Binding the small subunit of bacterial acetolactate synthase

This site on the small subunit of bacterial acetolactate synthase poses two chemical problems side by side. An exposed strand edge offers backbone hydrogen bonds, while the helix next to it presents a largely nonpolar surface bordered by charged residues. The starting design, a 72-residue minibinder, lays a strand along that edge and its second helix across the nonpolar surface.

Target sequence: MRHTISVLVANRFGVLTRIAGLFSGRGYNIDTLNVGPTHDEKVSRMTIVVKGDDKVLDQVTRQLNKLVDVIAVQDFREGEYIDRQLILVKVRSTERSRAELMQICDIFRAKIVNVEPADLTIEITGDEGKVEKFLYLMRAFGILDISRTGKIALPR

Starting binder sequence: GPRPSPYDFDAEEIARYAREAERNPNVTQFADGSVHLDLRPYHGLSAEERFRRMVQALAAYEVRLQERLRAQ

Backbone model:
């Protein structure tokens, strides 16, 4: 099952790499990780999306909470968080398909940020569900290139 | 004090992992110092390979964070 885990940590050297050690086990796979500063200079937030056994991931969460430099850990359930990703995707377009591509972009509130004779570059932001469904639809036209962030999340 | 573990990296090891992150296409580093790791396109990575890439990403962030804090 996929879990989105948020970890708020004090900015002490070596803490984040030690946290990585708790994710070195088996029974789960890291999909994405984001780490960055918060509004507090002394604190960073890490967002980890991981697939694995719920019981194993509960143990990892408990181990994280025992670390002195870990301020907060939350394993989000559906509806408990706001999440976003930013994606730039280059999609093949033809004279016949361009109108349909533009209609899909309108439905998803995606932005066309570059137009070339044979492709469009599209910016989309949204939660995991919106982004993955959009990309699924774009596969039918041909994805030529993609650049994307991992998920970031905050509790509601 | 806490006991040493295989995951208690010293400063030299963290610097080495941070340099390795520069050559890793699944690690993206941003101007604000944040770091993203995306392993979704890399099917078939072993547990050790996933762990190493996670360490690289976090080490890259820690090095850049310390540089920012020292510059203040």
């Amino acid at each position: 099952m996929r879990h989105t885990i948020s970890v708020l940590v004090a900015n002490r050297f070596g803490v984040l790499t030690r946290i990585a050690g708790l994710f070195s086990g088996r029974g789960y796979n890291i999909d994405t990780l984001n780490v960055g500063p918060t509004h507090d200079e002394k604190v960073s937030r890490m967002t980890i999306v991981v697939k694995g056994d719920d019981k194993v991931l509960d143990q990892v969460t408990r181990q994280l909470n025992k670390l002195v430099d870990v301020i907060a850990v939350q394993d989000f359930r559906e509806g408990e968080y706001i999440d976003r990703q930013l994606i730039l995707v280059k999609v093949r377009s033809t004279e016949r398909s361009r109108a349909e591509l533009m209609q899909i972009c309108d439905i998803f509130r995606a932005k066309i940020v570059n137009v070339e004779p044979a492709d469009l570059t599209i910016e989309i932001t949204g939660d995991e569900g919106k982004v993955e469904k959009f990309l699924y639809l774009m596969r039918a036209f041909g994805i030529l290139d993609i650049s994307r962030t991992g998920k970031i999340a905050l509790p509601r | 004090g806490p006991r040493p573990s295989p995951y208690d990296f010293d400063a030299e090891e963290i610097a080495r992992y941070a340099r390795e992150a520069e050559r890793n296409p699944n690690v993206t580093q941003f101007a604000d110092g944040s770091v993203h790791l995306d392993l979704r396109p890399y099917h078939g990575l072993s547990a050790e390979e996933r762990f190493r890439r996670m360490v690289q990403a976090l080490a890259a962030y820690e090095v850049r964070l310390q540089e920012r804090l020292r510059a203040q």

All structures here are computed, so every effect on binding is a prediction, not a measurement. Substitutions are always in the binder, and each design is compared with its parent, the best design so far.

Arg40→Asp with Glu62→Gln is predicted to be harmless. In the loop after the binder's pairing strand, Asp40 keeps the backbone hydrogen bond to target Asp31 and turns a like-charge approach to Arg148 into a salt bridge, but now faces Asp31's negative charge. On the second helix, Gln62 still touches target Phe13 but retains only the Gly14 bond among glutamate's backbone hydrogen bonds. Gains and losses may cancel.

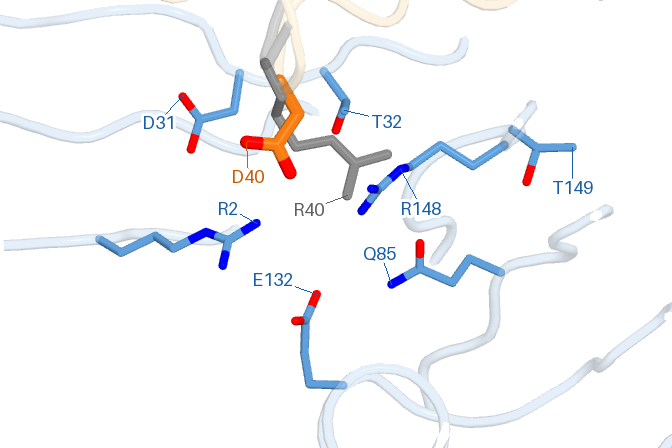
Arg40→Asp near target Asp31 and Arg148, with the old side chain gray, the new one orange and target residues blue. In every panel, a dashed line is a polar contact in that particular model; only those that persist from model to model count as bonds in the text.

Tyr61→Trp with Gln72→Arg leaves predicted binding about level. Tyr61, on the second helix, hydrogen-bonds to target Ser44 and the Gly36 backbone. Tryptophan gives up these bonds but still lies against Leu16, Val35 and Ser44, which may be enough. At the binder's C-terminus, Gln72 only grazes target Glu41, and arginine finds no lasting partner.

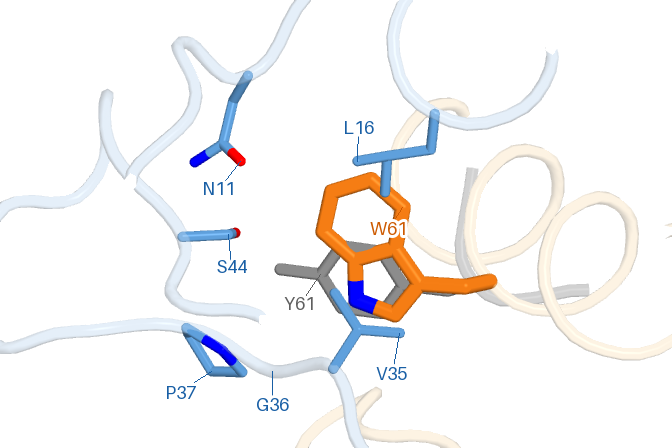
Tyr61→Trp among target Leu16, Val35, Gly36 and Ser44.

Arg40→Glu with Leu58→Phe gives a poorer predicted binder. Glu40 forms a salt bridge with target Arg2 but sits near the acidic Asp31 and Glu132. Leu58, midway along the second helix, meets target Leu16, Ala20, Leu33, Val35 and Met46, and phenylalanine keeps these and adds Thr17. Either charge repulsion or crowding by the ring could be responsible.

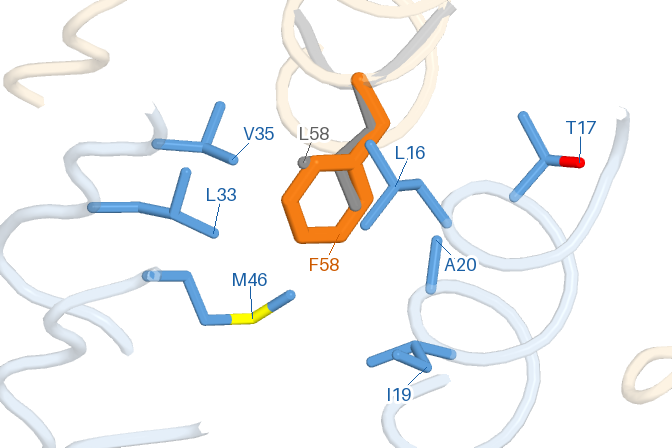
Leu58→Phe beside target Leu16, Thr17, Ala20, Leu33, Val35 and Met46.

Leu58→Met with Tyr61→Glu is predicted to be very harmful. Met58 reaches target Thr17 but leaves Met46. Glu61 loses tyrosine's hydrogen bonds and its contacts with Gly36, Pro37 and Ser44. Putting a charge against the nonpolar Leu16 and Val35 is a plausible cost, though methionine may share the blame.

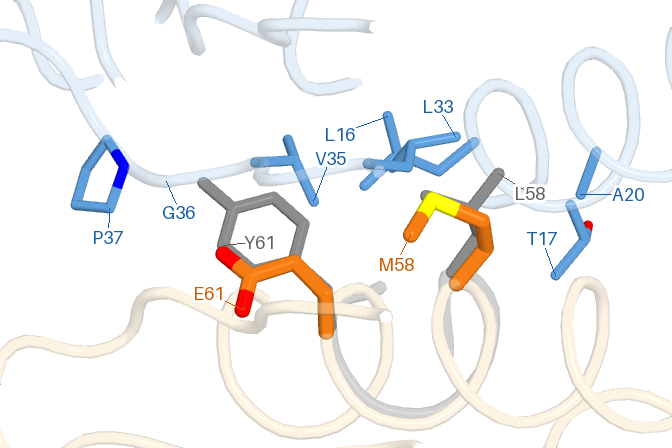
Leu58→Met and Tyr61→Glu near target Leu16, Thr17, Val35 and Gly36.

The design carrying Asp32→Gln and Val35→Ile is a poorer predicted binder. Loop residue 32 loses a faint contact with target Pro37. On the pairing strand, Ile35 keeps the backbone bond to the target's Val35, adds side-chain contact there and gains a backbone hydrogen bond to Asn34. These local gains do not explain the decline, although binder His36 and Arg40 lose hydrogen bonds farther along.

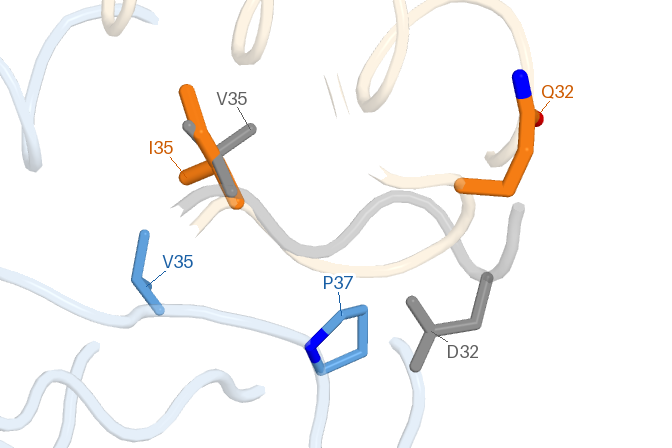
Val35→Ile and Asp32→Gln with target Val35 and Pro37.

Leu37→Asn alone is predicted to be severely harmful. In the parent, this strand residue pairs with target Leu33 through its backbone and rests its side chain against the same leucine. With asparagine, the complex can no longer be modeled reliably, suggesting that a polar amide is ill suited to this hydrophobic spot.

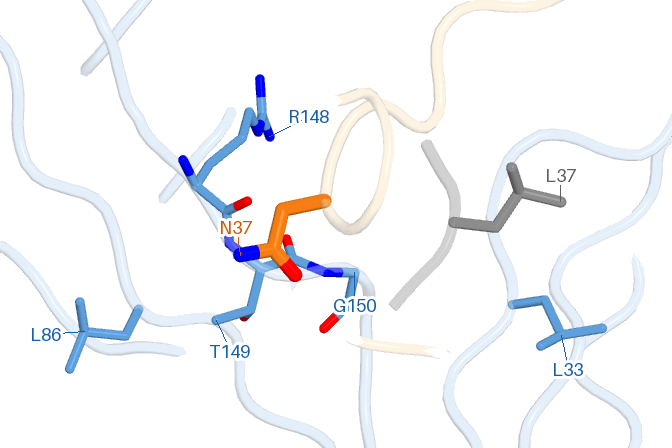
Leu37→Asn near target Leu33, with the variant overlaid on the parent's pose.

Leu37→Trp makes a far poorer predicted binder. Tryptophan keeps both kinds of contact with target Leu33 and also reaches Ile30, but binder Leu58 loses target Val35 and binder Arg50 loses its packing against Asn29. The bulky ring may push its neighbors aside, so position 37 seems to need the right size as well as hydrophobicity.

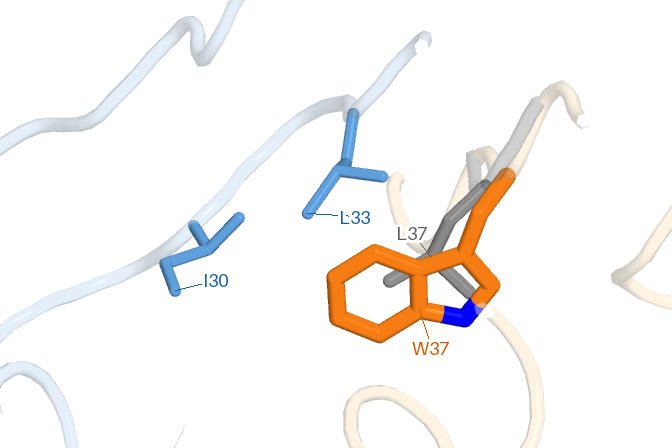
Leu37→Trp against target Ile30 and Leu33.

Together, Asp8→Leu and Phe51→Tyr are predicted to be harmless. In the binder's N-terminal loop, Leu8 replaces a salt bridge to target Arg18 with simple contact, so that ion pair appears dispensable. On the second helix, Tyr51 covers target Ala20, Gly21 and Ser24 as phenylalanine does, their small size probably leaving room for either ring.

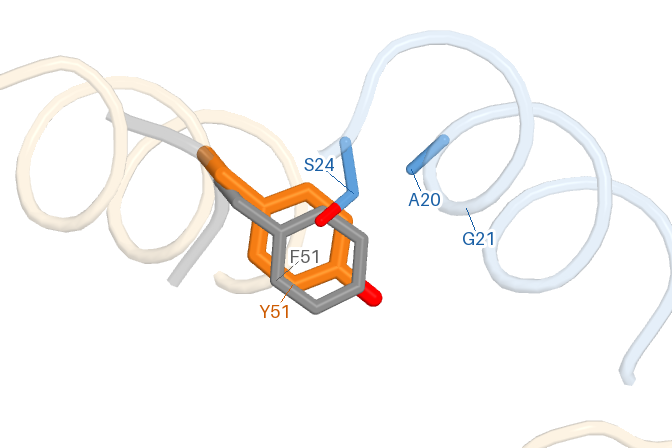
Phe51→Tyr over target Ala20, Gly21 and Ser24.

Gln66→Arg makes no appreciable difference to predicted binding. Both residues lean on target Phe13 from late in the second helix, and either long side chain can presumably supply that contact, whatever its charge.

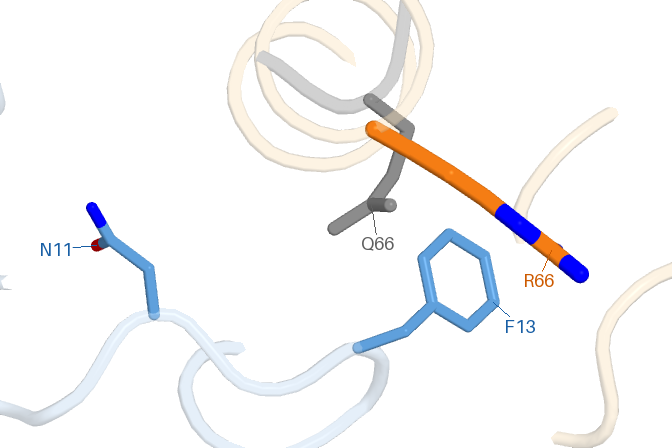
Gln66→Arg near target Asn11 and Phe13.

Ala47→Ser is predicted to be harmless. Neither side chain, near the start of the second helix, makes lasting contact with the target, so the added hydroxyl has little to affect.

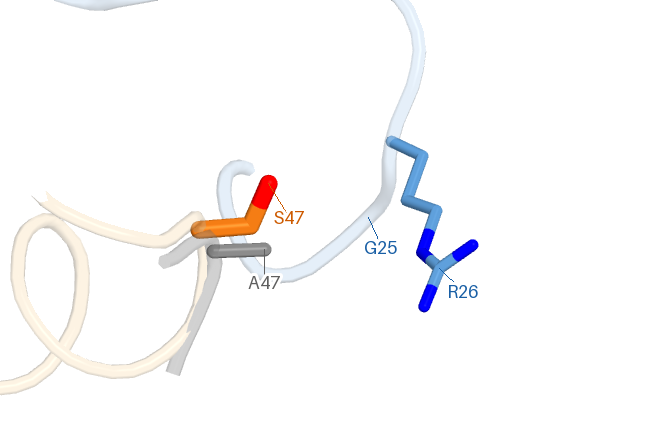
Ala47→Ser with target Gly25 and Arg26.

Combining Leu37→Ser and Tyr61→His yields a much poorer predicted binder. No dependable model of the complex emerges, so the new contacts are unknown. Serine removes the hydrophobic side chain beside target Leu33, and histidine puts a smaller, more polar ring where tyrosine meets Leu16 and Val35. The asparagine result makes position 37 a suspect, but the effects cannot be separated.

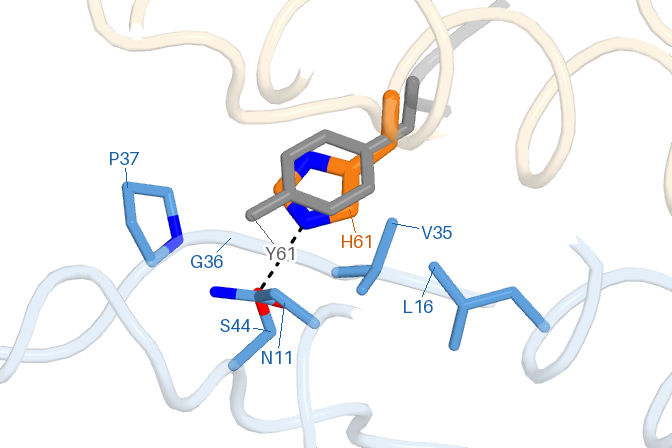
Tyr61→His near target Leu16, Val35, Gly36 and Ser44.

Val35→Arg with Glu62→Gln is predicted to be strongly harmful. Arg35 keeps its backbone pairing with the target's Val35 and adds a backbone bond to Asn34, while Gln62 retains only its contact with Phe13. Because Gln62 is tolerated alongside Asp40, the long, charged arginine on the strand is the likelier cause, though its contacts do not show why.

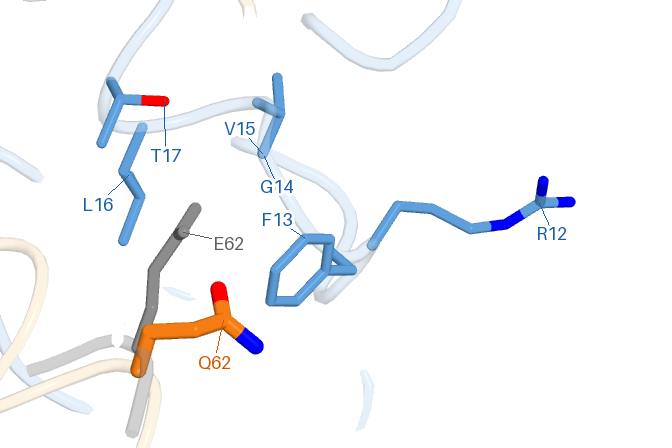
Glu62→Gln beside target Phe13, Gly14, Val15 and Leu16.

On its own, Arg40→Gln is predicted to be neutral. Glutamine still touches target Asp31 and Thr32, and it removes the like-charge approach to Arg148. It also loses the hydrogen bonds to Gln85 and the Asp31 backbone, perhaps offsetting that relief.

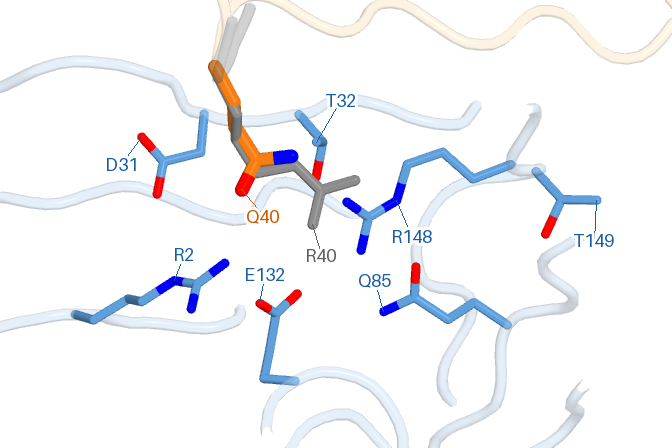
Arg40→Gln among target Asp31, Thr32, Gln85 and Arg148.

Ala47→Gly with Glu62→Arg is predicted to be helpful, and this design becomes the parent. Gly47 only brushes target Ser24. Arg62 keeps Phe13 but gives up glutamate's hydrogen bonds to the backbone of Gly14, Val15 and Leu16. Elsewhere, binder Tyr7 gains target Thr17 and binder Phe9 gains Phe13, while binder Leu37 loses side-chain contact with Leu33. A small shift in seating may explain the gain, which cannot be assigned to either substitution.

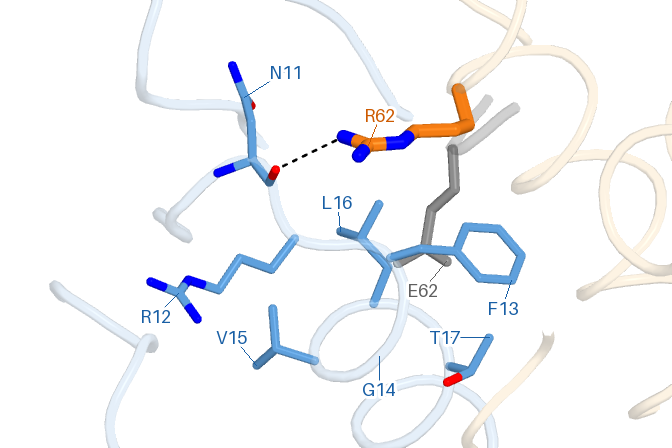
Glu62→Arg beside target Phe13, Gly14, Val15 and Leu16.

Met54→Tyr, made on this new parent, gives a far poorer predicted binder. Methionine extends from the second helix between target Ala20, Ser24, Ile30 and Leu33. With tyrosine, the binder cannot be placed with any certainty. A rigid ring with a polar tip probably cannot fit the space that the flexible chain fills.

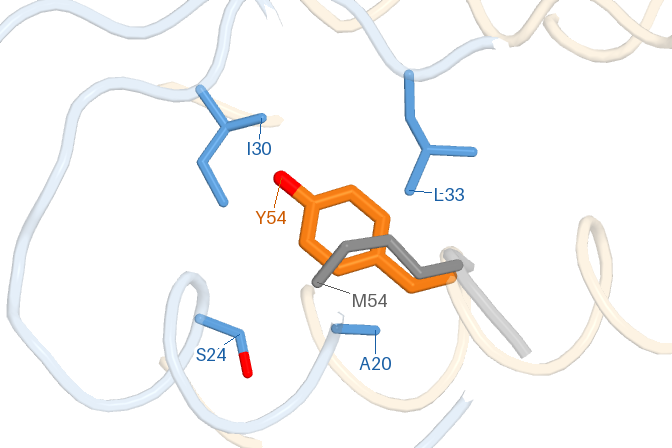
Met54→Tyr among target Ala20, Ser24, Ile30 and Leu33, with the variant superimposed on the parent's pose.

Arg62→Trp produces a better predicted binder and is carried forward with Gly47. Where arginine touches only target Phe13, tryptophan spreads across Asn11, Arg12 and Phe13, although binder Tyr61 loses Pro37. This gain belongs to a single substitution, and likely reflects broader coverage by the indole and perhaps the removal of a positive charge near Arg12.

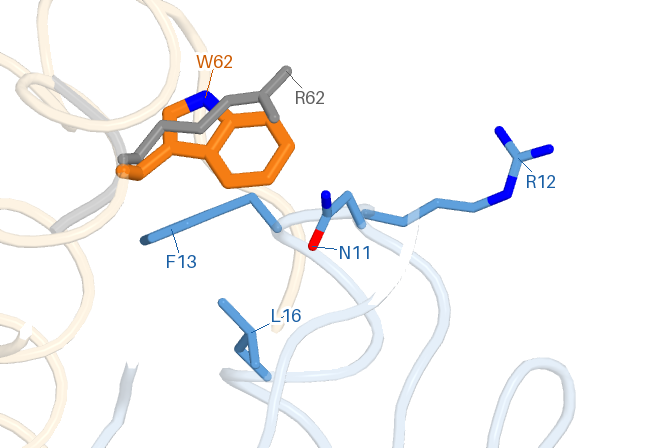
Arg62→Trp against target Asn11, Arg12 and Phe13.

Gly33→Ile is predicted to be harmful. At the start of the pairing strand, glycine only skims target Pro37, whereas isoleucine makes firm contact with it. The added contact does not explain the loss. The binder's backbone may need a conformation here that is easy for glycine and awkward for a branched residue.

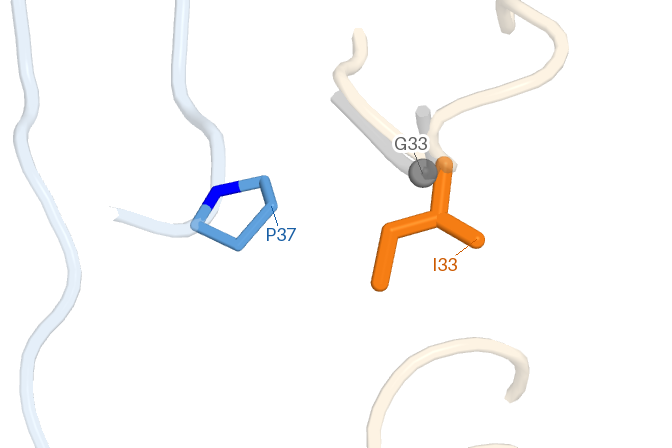
Gly33→Ile next to target Pro37.

The best design overall carries Ala47→Gly and Glu62→Trp, the latter reached by way of arginine. It is a far better predicted binder than the starting design, and its interface is modeled with confidence.

Final binder sequence: GPRPSPYDFDAEEIARYAREAERNPNVTQFADGSVHLDLRPYHGLSGEERFRRMVQALAAYWVRLQERLRAQ

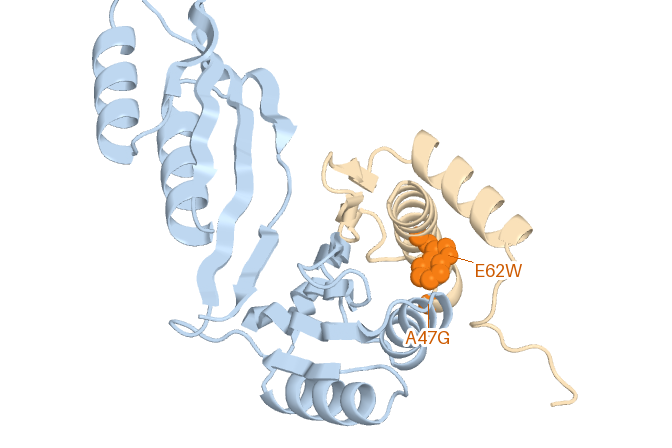
The final complex, with the target pale blue, the binder pale orange and side chains that differ from the start as orange spheres.

The predictions favor a binder that pairs its backbone with target Asp31, Leu33 and Val35 and covers the neighboring surface with closely fitted nonpolar side chains. They favor leucine at binder position 37, methionine at 54 and tryptophan at 62, over target Asn11 to Phe13. Large aromatic rings suit 61, where tyrosine or tryptophan serves, and 51, where phenylalanine or tyrosine does. Val35 and Leu58 are best retained, though their replacements appear only in paired substitutions. Gly47 accompanies a gain without being shown to cause it, and binder positions 8, 40, 66 and 72 tolerate some change.

The same predictions argue against polar or bulky residues at binder position 37, tyrosine at 54, isoleucine in place of Gly33 and, less certainly, charges at 35 or 61. In these models, extra contacts alone do not make a better binder, and fit appears to matter more than any individual salt bridge.